Student: The binder covers a helical surface of a DUF1311 domain-containing protein from Bacteroidota, where acidic side chains lie among small nonpolar patches.

The target sequence is: MKKNLLTVLLLLLSVGITQAQTREKAQTQDAETKEAINAFKTVDAELNAVFSKILTQYKSDTEFIKNVKEAQELWLKFRAAEVKAKFPDRTPGTYASGHTICVNDYLTELTVSRIVTLKIWLNGTYEGDICSGSVKIN

The starting antibody Fv is: VH: QVQLQQSGPELEKPGASVKISCKASGYSFTNHSMNWVKQSHGKSLEWIGLIHPVTGIASYNQKFRGKATLTVDKSSSTAYMDLLSLTSEDSAVYFCARPYRVGQGLAYWGSGTPVTVSS VL: DIELTQSPAIMSASPGEKVTMTCSASSSVKFLHWYQQKSGTSPKRWIYDTSKLSSGVPGRFSGSGSGNSYSLTISSVEAEDDATYYCQQTDFTTATFGSGTKVEIK

Modelled complex:
Amino acid sequence: MKKNLLTVLLLLLSVGITQAQTREKAQTQDAETKEAINAFKTVDAELNAVFSKILTQYKSDTEFIKNVKEAQELWLKFRAAEVKAKFPDRTPGTYASGHTICVNDYLTELTVSRIVTLKIWLNGTYEGDICSGSVKIN
Amino acid sequence: QVQLQQSGPELEKPGASVKISCKASGYSFTNHSMNWVKQSHGKSLEWIGLIHPVTGIASYNQKFRGKATLTVDKSSSTAYMDLLSLTSEDSAVYFCARPYRVGQGLAYWGSGTPVTVSS
Amino acid sequence: DIELTQSPAIMSASPGEKVTMTCSASSSVKFLHWYQQKSGTSPKRWIYDTSKLSSGVPGRFSGSGSGNSYSLTISSVEAEDDATYYCQQTDFTTATFGSGTKVEIK
């Protein structure tokens, strides 16, 4: 009698611990999803700010402005296509929980990488750089 | 579990170059940048630069432009740093580090690769 | 380039004391983080995005600040807090470390 009651108590405790651990993981994943979405939103806003700064600083170079606008339009289409290539539409339930985290982390990395490239025009280059092109000389 | 496994200690002569590796595991290599940090003996941390494995594009601290070159091999999930034209000032421990996420700091660190440049 | 100045460079404290260290930036920063490093080990992310404690960091640690002025406070130091603390600013593409504050306990 006492051994059977103790065995049942231990089993009930282990089930309760497992359910609490599953709920904590789900709550942690929701927080991670929000952080991933917010990180991309923040980086995307920075991309737009960097691009606007370039358009302002270079507004007298009309050929560059035309070409950098076209480059950015194509890049935005490229970013969307890269995400669809890595994470194609699938039957609901095909992707694991946390899929949204992975998509937003990928978007973030693509976008920060583009910011680095665009910042070439804000940073400028040194006098005598034969590869300067449209980049301002400091 | 995220792990950053760095190559072993290097001993070099002035004028030589060295290539340090950082093998990543436990996460999707292309989803996060890889940072490199220098620490000279008894001195503070210096940020060298970072690389985005998704594109291979790197950003550098101006102090290290021409000194350090960052590359990645996506097929082996490995980041590399080349140090060129070594001098005694390059003697340091070099860390690779990965951010948790943009804006959240460097959450994961390698154990460091000591580089000694003897005169 | 944004430069970070940490103050003081070295401090001594007895267990139970409150300590505060500062990190001043040459201009406004986007994100400010703190790292703890013990001798012979890799740095550990300690406080991120001004005030958020990394997992496992004791509640006696806090971070505050905005713009170009930030601080890390230990409300009641313990022997295990003996370490060097580095601030770091980051934006989306670059980073800078401060010079460090060495905290010696006892």
């Amino acid at each position: 009698m006492k051994k059977n009651l103790l065995t049942v108590l231990l089993l009930l405790l282990s089930v309760g611990i497992t359910q609490a651990q599953t709920r904590e993981k789900a709550q942690t994943q929701d927080a991670e999803t929000k952080e991933a979405i917010n990180a991309f939103k923040t980086v995307d806003a920075e991309l737009n700010a960097v691009f606007s700064k370039i358009l302002t600083q270079y507004k007298s170079d009309t050929e560059f402005i035309k070409n950098v606008k076209e480059a950015q339009e194509l890049w935005l289409k490229f970013r969307a296509a890269e995400v669809k290539a890595k994470f194609p539409d699938r039957t609901p339930g095909t992707y694991a929980s946390g899929h949204t985290i992975c998509v937003n982390d990928y978007l973030t990395e693509l976008t920060v990488s583009r910011i680095v490239t665009l910042k070439i025009w804000l940073n400028g280059t040194y006098e005598g750089d034969i590869c300067s092109g449209s980049v301002k000389i400091n | 579990q995220v792990q950053l496994q760095q190559s072993g200690p290097e001993l070099e002569k002035p004028g030589a170059s060295v290539k340090i590796s950082c093998k990543a595991s436990g996460y999707s290599f292309t989803n996060h940048s890889m940072n490199w940090v220098k620490q000279s003996h008894g001195k503070s941390l210096e940020w060298i630069g970072l690389i985005h494995p998704v594109t291979g594009i790197a950003s550098y601290n101006q102090k290290f432009r021409g000194k350090a070159t960052l590359t990645v091999d996506k097929s082996s999930s490995t980041a590399y740093m080349d140090l060129l034209s070594l001098t005694s000032e390059d003697s340091a421990v070099y860390f690779c580090a990965r951010p948790y996420r943009v804006g959240q700091g460097l959450a994961y660190w390698g154990s460091g690769t000591p580089v000694t440049v003897s005169s | 380039d944004i430069e970070l100045t940490q103050s003081p460079a070295i401090m001594s404290a007895s267990p139970g004391e409150k300590v505060t260290m500062t990190c001043s930036a040459s201009s406004s920063v986007k994100f400010l983080h703190w790292y703890q490093q013990k001798s012979g080990t890799s740095p550990k992310r300690w406080i991120y995005d001004t005030s958020k404690l990394s997992s496992g960091v004791p509640g006696r640690f806090s971070g505050s600040g905005s713009g170009n002025s930030y601080s890390l406070t230990i409300s009641s130091v313990e022997a295990e807090d003996d370490a060097t603390y580095y601030c770091q600013q980051t934006d989306f593409t670059t980073a800078t470390f401060g010079s460090g504050t060495k905290v010696e306990i006892k």

Tutor: The structures and binding outcomes are computational estimates, and none has been measured. Numbering runs sequentially along each chain. Binder residues are marked HC (heavy chain) or LC (light chain), and unmarked ones are the target's. The parent is the best design so far.

Student: What comes of changing HC alanine 58 to serine and HC glutamine 104 to tyrosine? The alanine grazes Val116, and the glutamine hydrogen-bonds to Glu35.

Tutor: This design is a better predicted binder and becomes the parent. HC Tyr104 lies against Glu35 and hydrogen-bonds to Asn38, while HC Tyr100 shifts from Glu32 to Glu35. HC Ser58 stays peripheral, so the ring's added reach is the likelier explanation, though neither change is isolated.

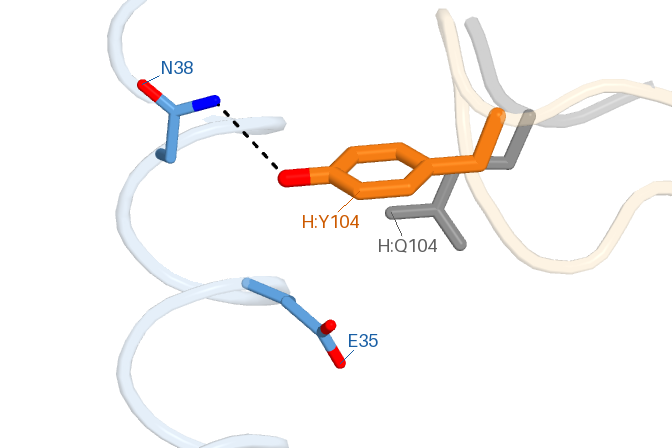
HC glutamine 104 to tyrosine near Glu35 and Asn38, with the old side chain gray, the new one orange and target residues blue. Only one of the repeated predictions is pictured each time, with dashes for its possible hydrogen bonds; only those that persist from model to model count as bonds in the text.

Student: How about HC isoleucine 57 to serine with LC aspartate 91 to glutamate? The isoleucine rests on Ser113 and Val116, and the aspartate forms a salt bridge with Lys119.

Tutor: The pair is predicted to be damaging. Both new side chains only brush those partners. Serine probably offers too little nonpolar surface, and glutamate, despite keeping the charge, may be too long for the bridge.

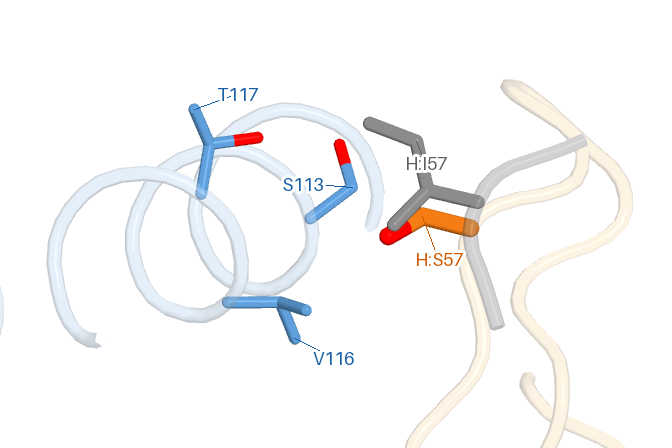
HC isoleucine 57 to serine, with Ser113, Val116 and Thr117.

Student: And HC serine 59 to tyrosine with LC phenylalanine 92 to isoleucine? The serine skims Val116, while the phenylalanine covers Thr42, Val43 and Glu46.

Tutor: That gives a predicted loss. HC Tyr59 meets Val116 and hydrogen-bonds to Asn123, and LC Ile92 trades Thr42 for Val112. Nearby, HC Val54 loses Glu109 and HC Ile57 loses Ser113, so the rearrangement may cost more than the new contacts bring.

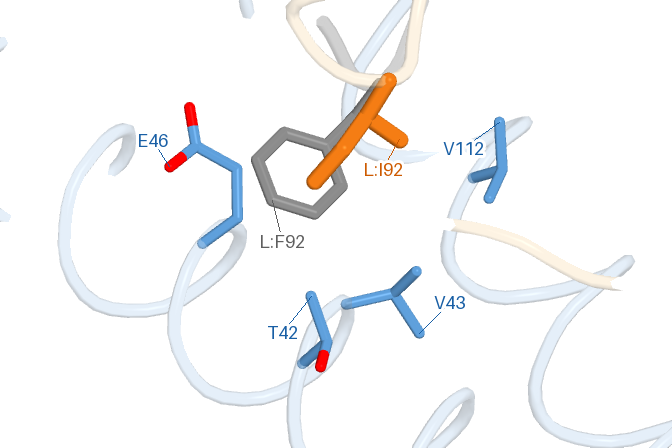
LC phenylalanine 92 to isoleucine, with Thr42, Val43, Glu46 and Val112.

Student: Take HC serine 33 to threonine, HC tyrosine 104 to phenylalanine and LC phenylalanine 92 to aspartate. The serine has a backbone hydrogen bond with Glu109, the tyrosine contacts Glu35 and Asn38, and the phenylalanine lies over Thr42, Val43 and Glu46.

Tutor: The predicted loss is large, and the binder cannot be placed reliably. Aspartate would bring negative charge beside Glu46, and phenylalanine lacks a hydroxyl for Asn38. Either could contribute, as could the threonine.

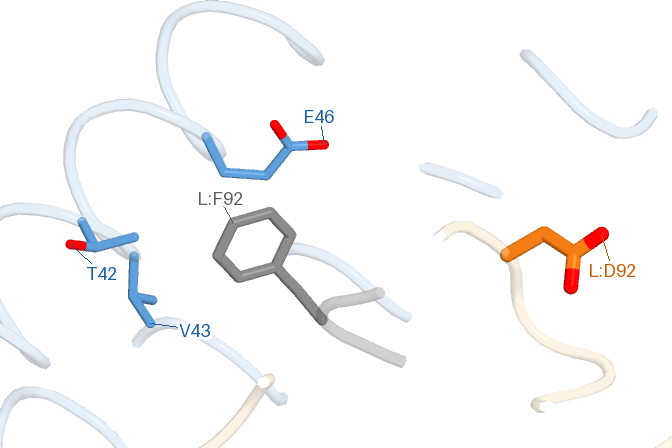
LC phenylalanine 92 to aspartate, laid onto the parent's pose beside Thr42, Val43 and Glu46.

Student: What about HC tyrosine 100 to lysine and HC tyrosine 104 to glutamine? Both rings touch Glu35, the first hydrogen-bonding to it and the second to Asn38.

Tutor: The result is a poorer predicted binder. HC Lys100 forms a salt bridge with Glu32, and HC Arg101 regains one with Glu35, but HC Gln104 hardly reaches Glu35. Extra charge pairing apparently fails to replace the rings' packing.

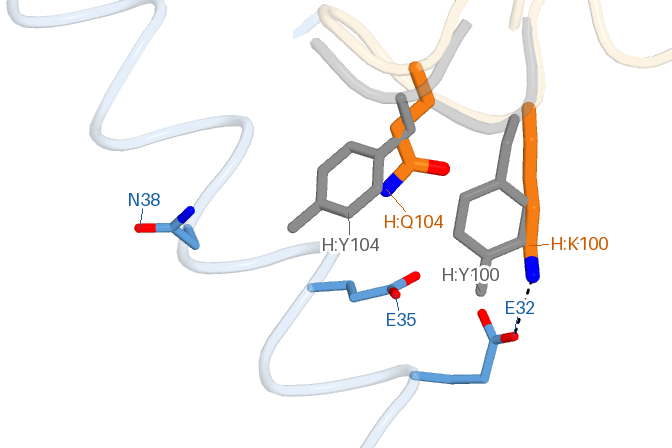
HC tyrosine 100 to lysine and HC tyrosine 104 to glutamine, with Glu32, Glu35 and Asn38.

Student: Suppose we change HC threonine 55 to isoleucine and HC arginine 101 to asparagine. The threonine sits against Ser113. The arginine touches Ala36 and forms salt bridges with Glu32 and Asp105.

Tutor: This is predicted to be severely damaging, with no dependable bound arrangement. Asparagine is short and neutral, so it presumably cannot span those acids. Isoleucine also removes a polar group beside Ser113.

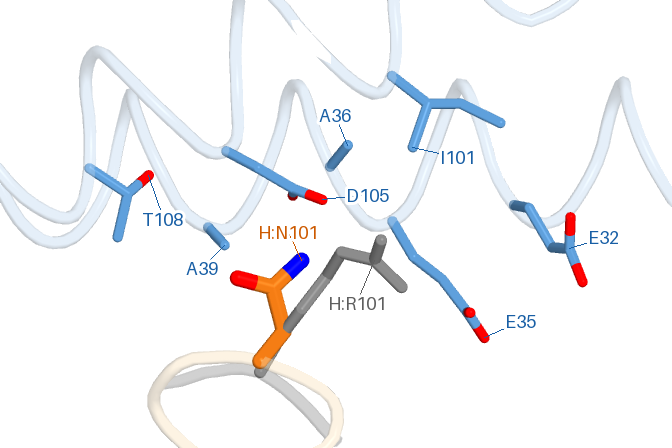
HC arginine 101 to asparagine, with Glu32, Glu35, Ala36 and Asp105 among the surrounding residues.

Student: And HC arginine 101 to lysine, HC tyrosine 104 to serine and LC aspartate 91 to asparagine? The old residues engage Glu32 and Asp105, Glu35 and Asn38, and Lys119, respectively.

Tutor: That design is a far poorer predicted binder, and its position on the target is uncertain. Lysine keeps the charge but lacks arginine's broad hydrogen-bonding tip. With a ring and the charge facing Lys119 also gone, the blame cannot be apportioned.

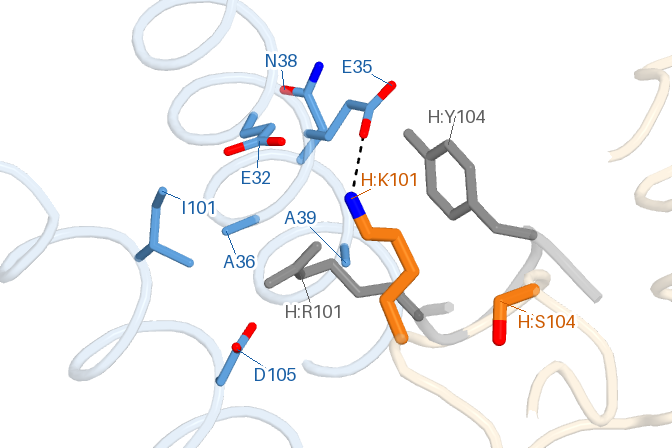
HC arginine 101 to lysine and HC tyrosine 104 to serine, near Glu32, Glu35, Asn38 and Asp105.

Student: How do HC serine 58 to alanine, HC serine 59 to alanine and LC phenylalanine 92 to leucine fare? Both serines brush Val116, and the phenylalanine contacts Thr42, Val43 and Glu46.

Tutor: They bring a predicted loss. HC Ala59 settles against Val116 and HC Ala58 remains marginal, while LC Leu92 keeps Thr42 and Glu46 but misses Val43. HC Ile57 and HC Arg101 also shed contacts, so looser packing may be responsible.

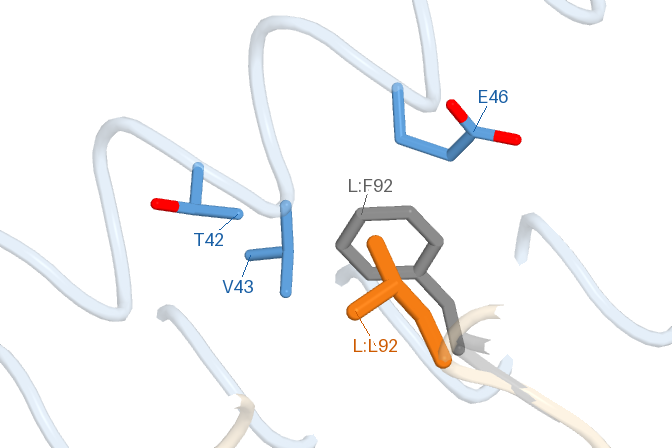
LC phenylalanine 92 to leucine, with Thr42, Val43 and Glu46.

Student: Consider HC serine 33 to glutamate, HC tyrosine 104 to proline and LC lysine 30 to tyrosine. The serine bonds to Glu109, the tyrosine meets Glu35 and Asn38, and the lysine only skims Glu46 in this parent.

Tutor: A large predicted loss follows, without a trustworthy model of the complex. Glutamate may repel Glu109, proline could distort its loop, and removing lysine takes positive charge away from an acidic surface.

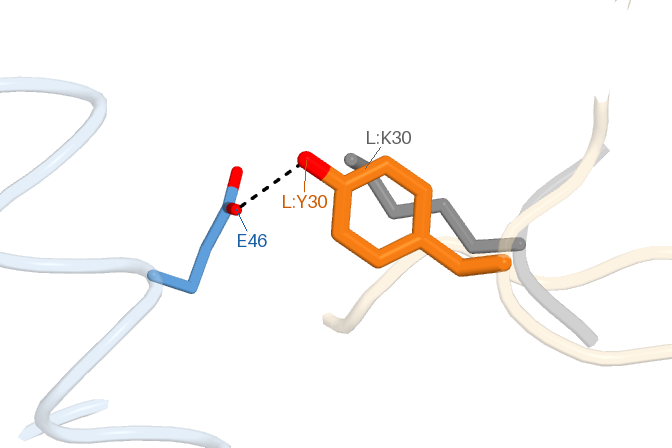
LC lysine 30 to tyrosine, with Glu46.

Student: What happens with HC asparagine 31 to leucine, HC threonine 55 to asparagine and LC phenylalanine 92 to isoleucine? The asparagine touches Asp105, the threonine Ser113, and the phenylalanine Thr42, Val43 and Glu46.

Tutor: Together they are predicted to be advantageous, and all pass into the new parent. HC Leu31 spreads across Cys102, Asp105 and Tyr106, and HC Asn55 hydrogen-bonds to Ser113. LC Ile92 contacts Glu46 and Val112, with LC Phe31 taking over Thr42. The same isoleucine appears in an earlier predicted loss, so its companions probably matter.

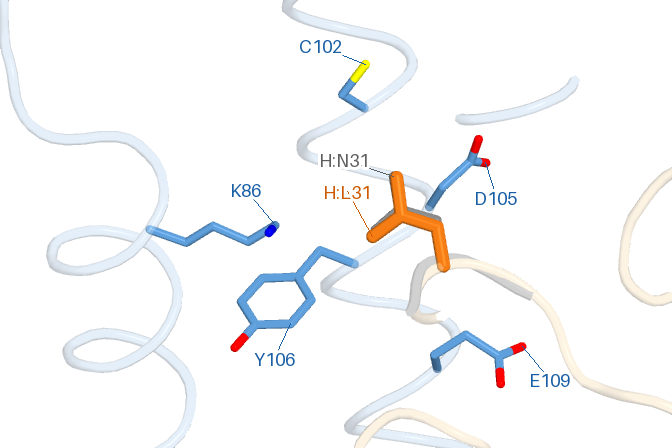
HC asparagine 31 to leucine, near Cys102, Asp105 and Tyr106.

Student: What of HC valine 54 to tyrosine, LC lysine 30 to asparagine and LC aspartate 91 to glutamate? The valine rests on Tyr106 and Glu109. The lysine now forms a salt bridge with Glu46, as the aspartate does with Lys119.

Tutor: The design is a much poorer predicted binder. HC Tyr54 reaches Glu82, Leu110 and Ser113, but neither new LC residue holds a lasting contact. Losing those salt bridges is a plausible cause, and the bulky ring may also dislodge HC Leu31, which leaves Cys102 and Asp105.

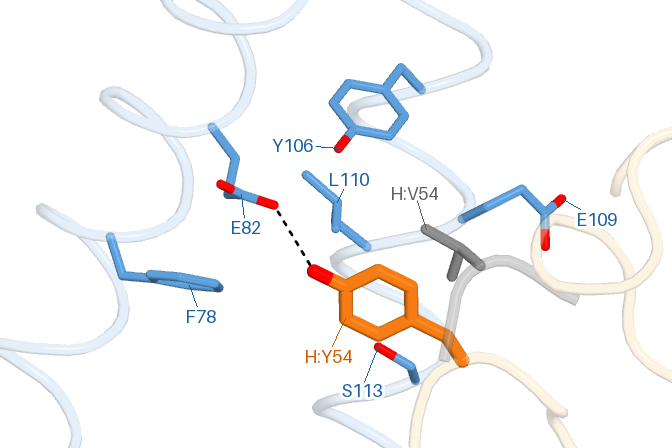
HC valine 54 to tyrosine, near Glu82, Tyr106, Glu109, Leu110 and Ser113.

Student: And HC leucine 31 to tyrosine with HC tyrosine 100 to alanine? The leucine covers Cys102, Asp105 and Tyr106, and the tyrosine lies against Glu35 and hydrogen-bonds to it.

Tutor: Here the predicted loss is steep. HC Tyr31 keeps the leucine's partners and adds Lys86 and Phe87, while HC Ala100 has no persistent contact. The missing ring at Glu35 seems the likelier cause, although crowding by HC Tyr31 remains possible.

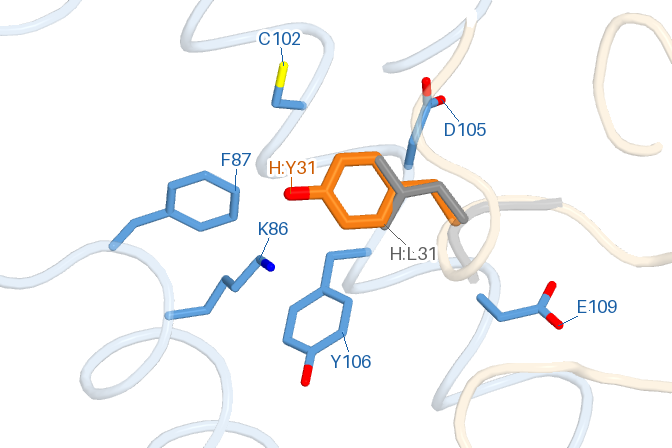
HC leucine 31 to tyrosine, near Lys86, Phe87, Cys102, Asp105 and Tyr106.

Student: What if we change HC leucine 31 to asparagine and HC asparagine 55 to threonine? That restores starting residues where the parent touches Cys102, Asp105 and Tyr106 and hydrogen-bonds to Ser113.

Tutor: The reversal is predicted to be damaging. HC Asn31 keeps Asp105 and bonds to Lys86 but loses Cys102 and Tyr106. HC Thr55 still bonds to Ser113, so that bond alone does not explain the difference. At least one of the parent's two residues evidently helps, but we cannot tell which.

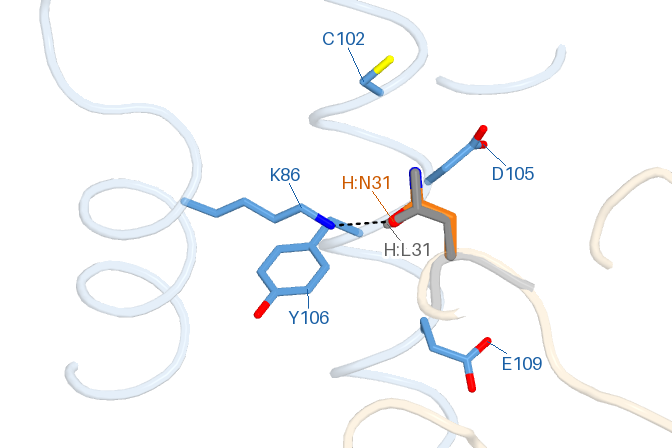
HC leucine 31 to asparagine, near Lys86, Cys102, Asp105 and Tyr106.

Student: How about HC leucine 31 to serine and HC histidine 52 to leucine? The leucine contacts Cys102, Asp105 and Tyr106. The histidine hydrogen-bonds to Glu109 and leans on Val112 and Ser113.

Tutor: This is a predicted gain, and both changes are kept. HC Ser31 only grazes Asp105 and Glu109. HC Leu52 retains Val112 and Ser113 without the hydrogen bond, and LC Ile92 picks up Val43. Leucine may suit the nonpolar Val112, but the contacts do not readily explain the gain. Broad packing at HC 31 appears dispensable here.

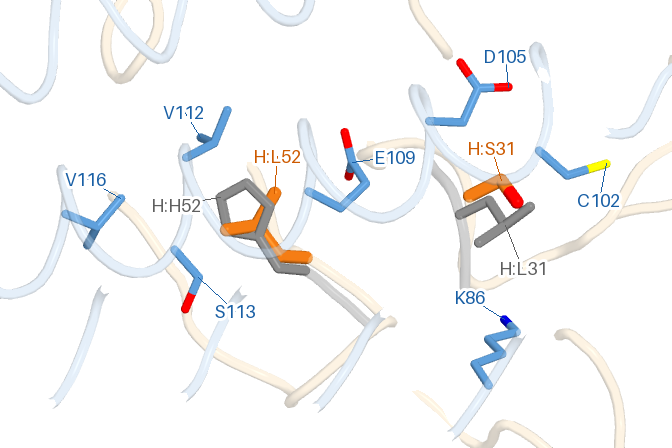
HC histidine 52 to leucine and HC leucine 31 to serine, near Asp105, Glu109, Val112 and Ser113.

Student: Which design is best overall?

Tutor: That last one, a far better predicted binder than the start, with a confidently modelled interface. It carries HC Ser31, HC Leu52, HC Asn55, HC Ser58, HC Tyr104 and LC Ile92.

Its sequence is: VH: QVQLQQSGPELEKPGASVKISCKASGYSFTSHSMNWVKQSHGKSLEWIGLILPVNGISSYNQKFRGKATLTVDKSSSTAYMDLLSLTSEDSAVYFCARPYRVGYGLAYWGSGTPVTVSS VL: DIELTQSPAIMSASPGEKVTMTCSASSSVKFLHWYQQKSGTSPKRWIYDTSKLSSGVPGRFSGSGSGNSYSLTISSVEAEDDATYYCQQTDITTATFGSGTKVEIK

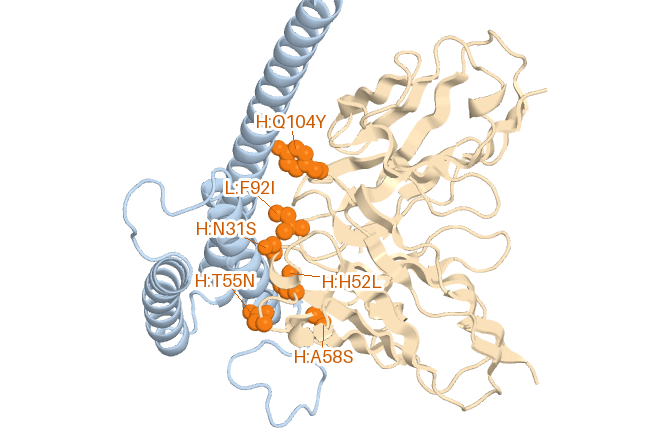
The whole final complex, with the target pale blue, the binder pale orange and side chains that differ from the start as orange spheres.

Student: So what does this target want from a binder?

Tutor: The predictions favor well-placed charges: HC Arg101 between Glu32 and Asp105, LC Lys30 at Glu46, and the short LC Asp91 at Lys119. They favor tyrosines at HC 100 and HC 104, offering rings and hydroxyls around Glu35 and Asn38, and polar HC Ser33 and HC Asn55 at Glu109 and Ser113. Aliphatic side chains supply the packing: HC Val54 by Tyr106, HC Leu52 and HC Ile57 along Val112 and Val116, and HC Val102 and LC Ile92 at Val43.

Changes always come in groups here, so individual preferences are inferences. With that caution, the predictions argue against replacing those tyrosines or charges, even with residues of like charge, against putting acids beside Glu46 or Glu109, and against adding bulk merely to make more contacts.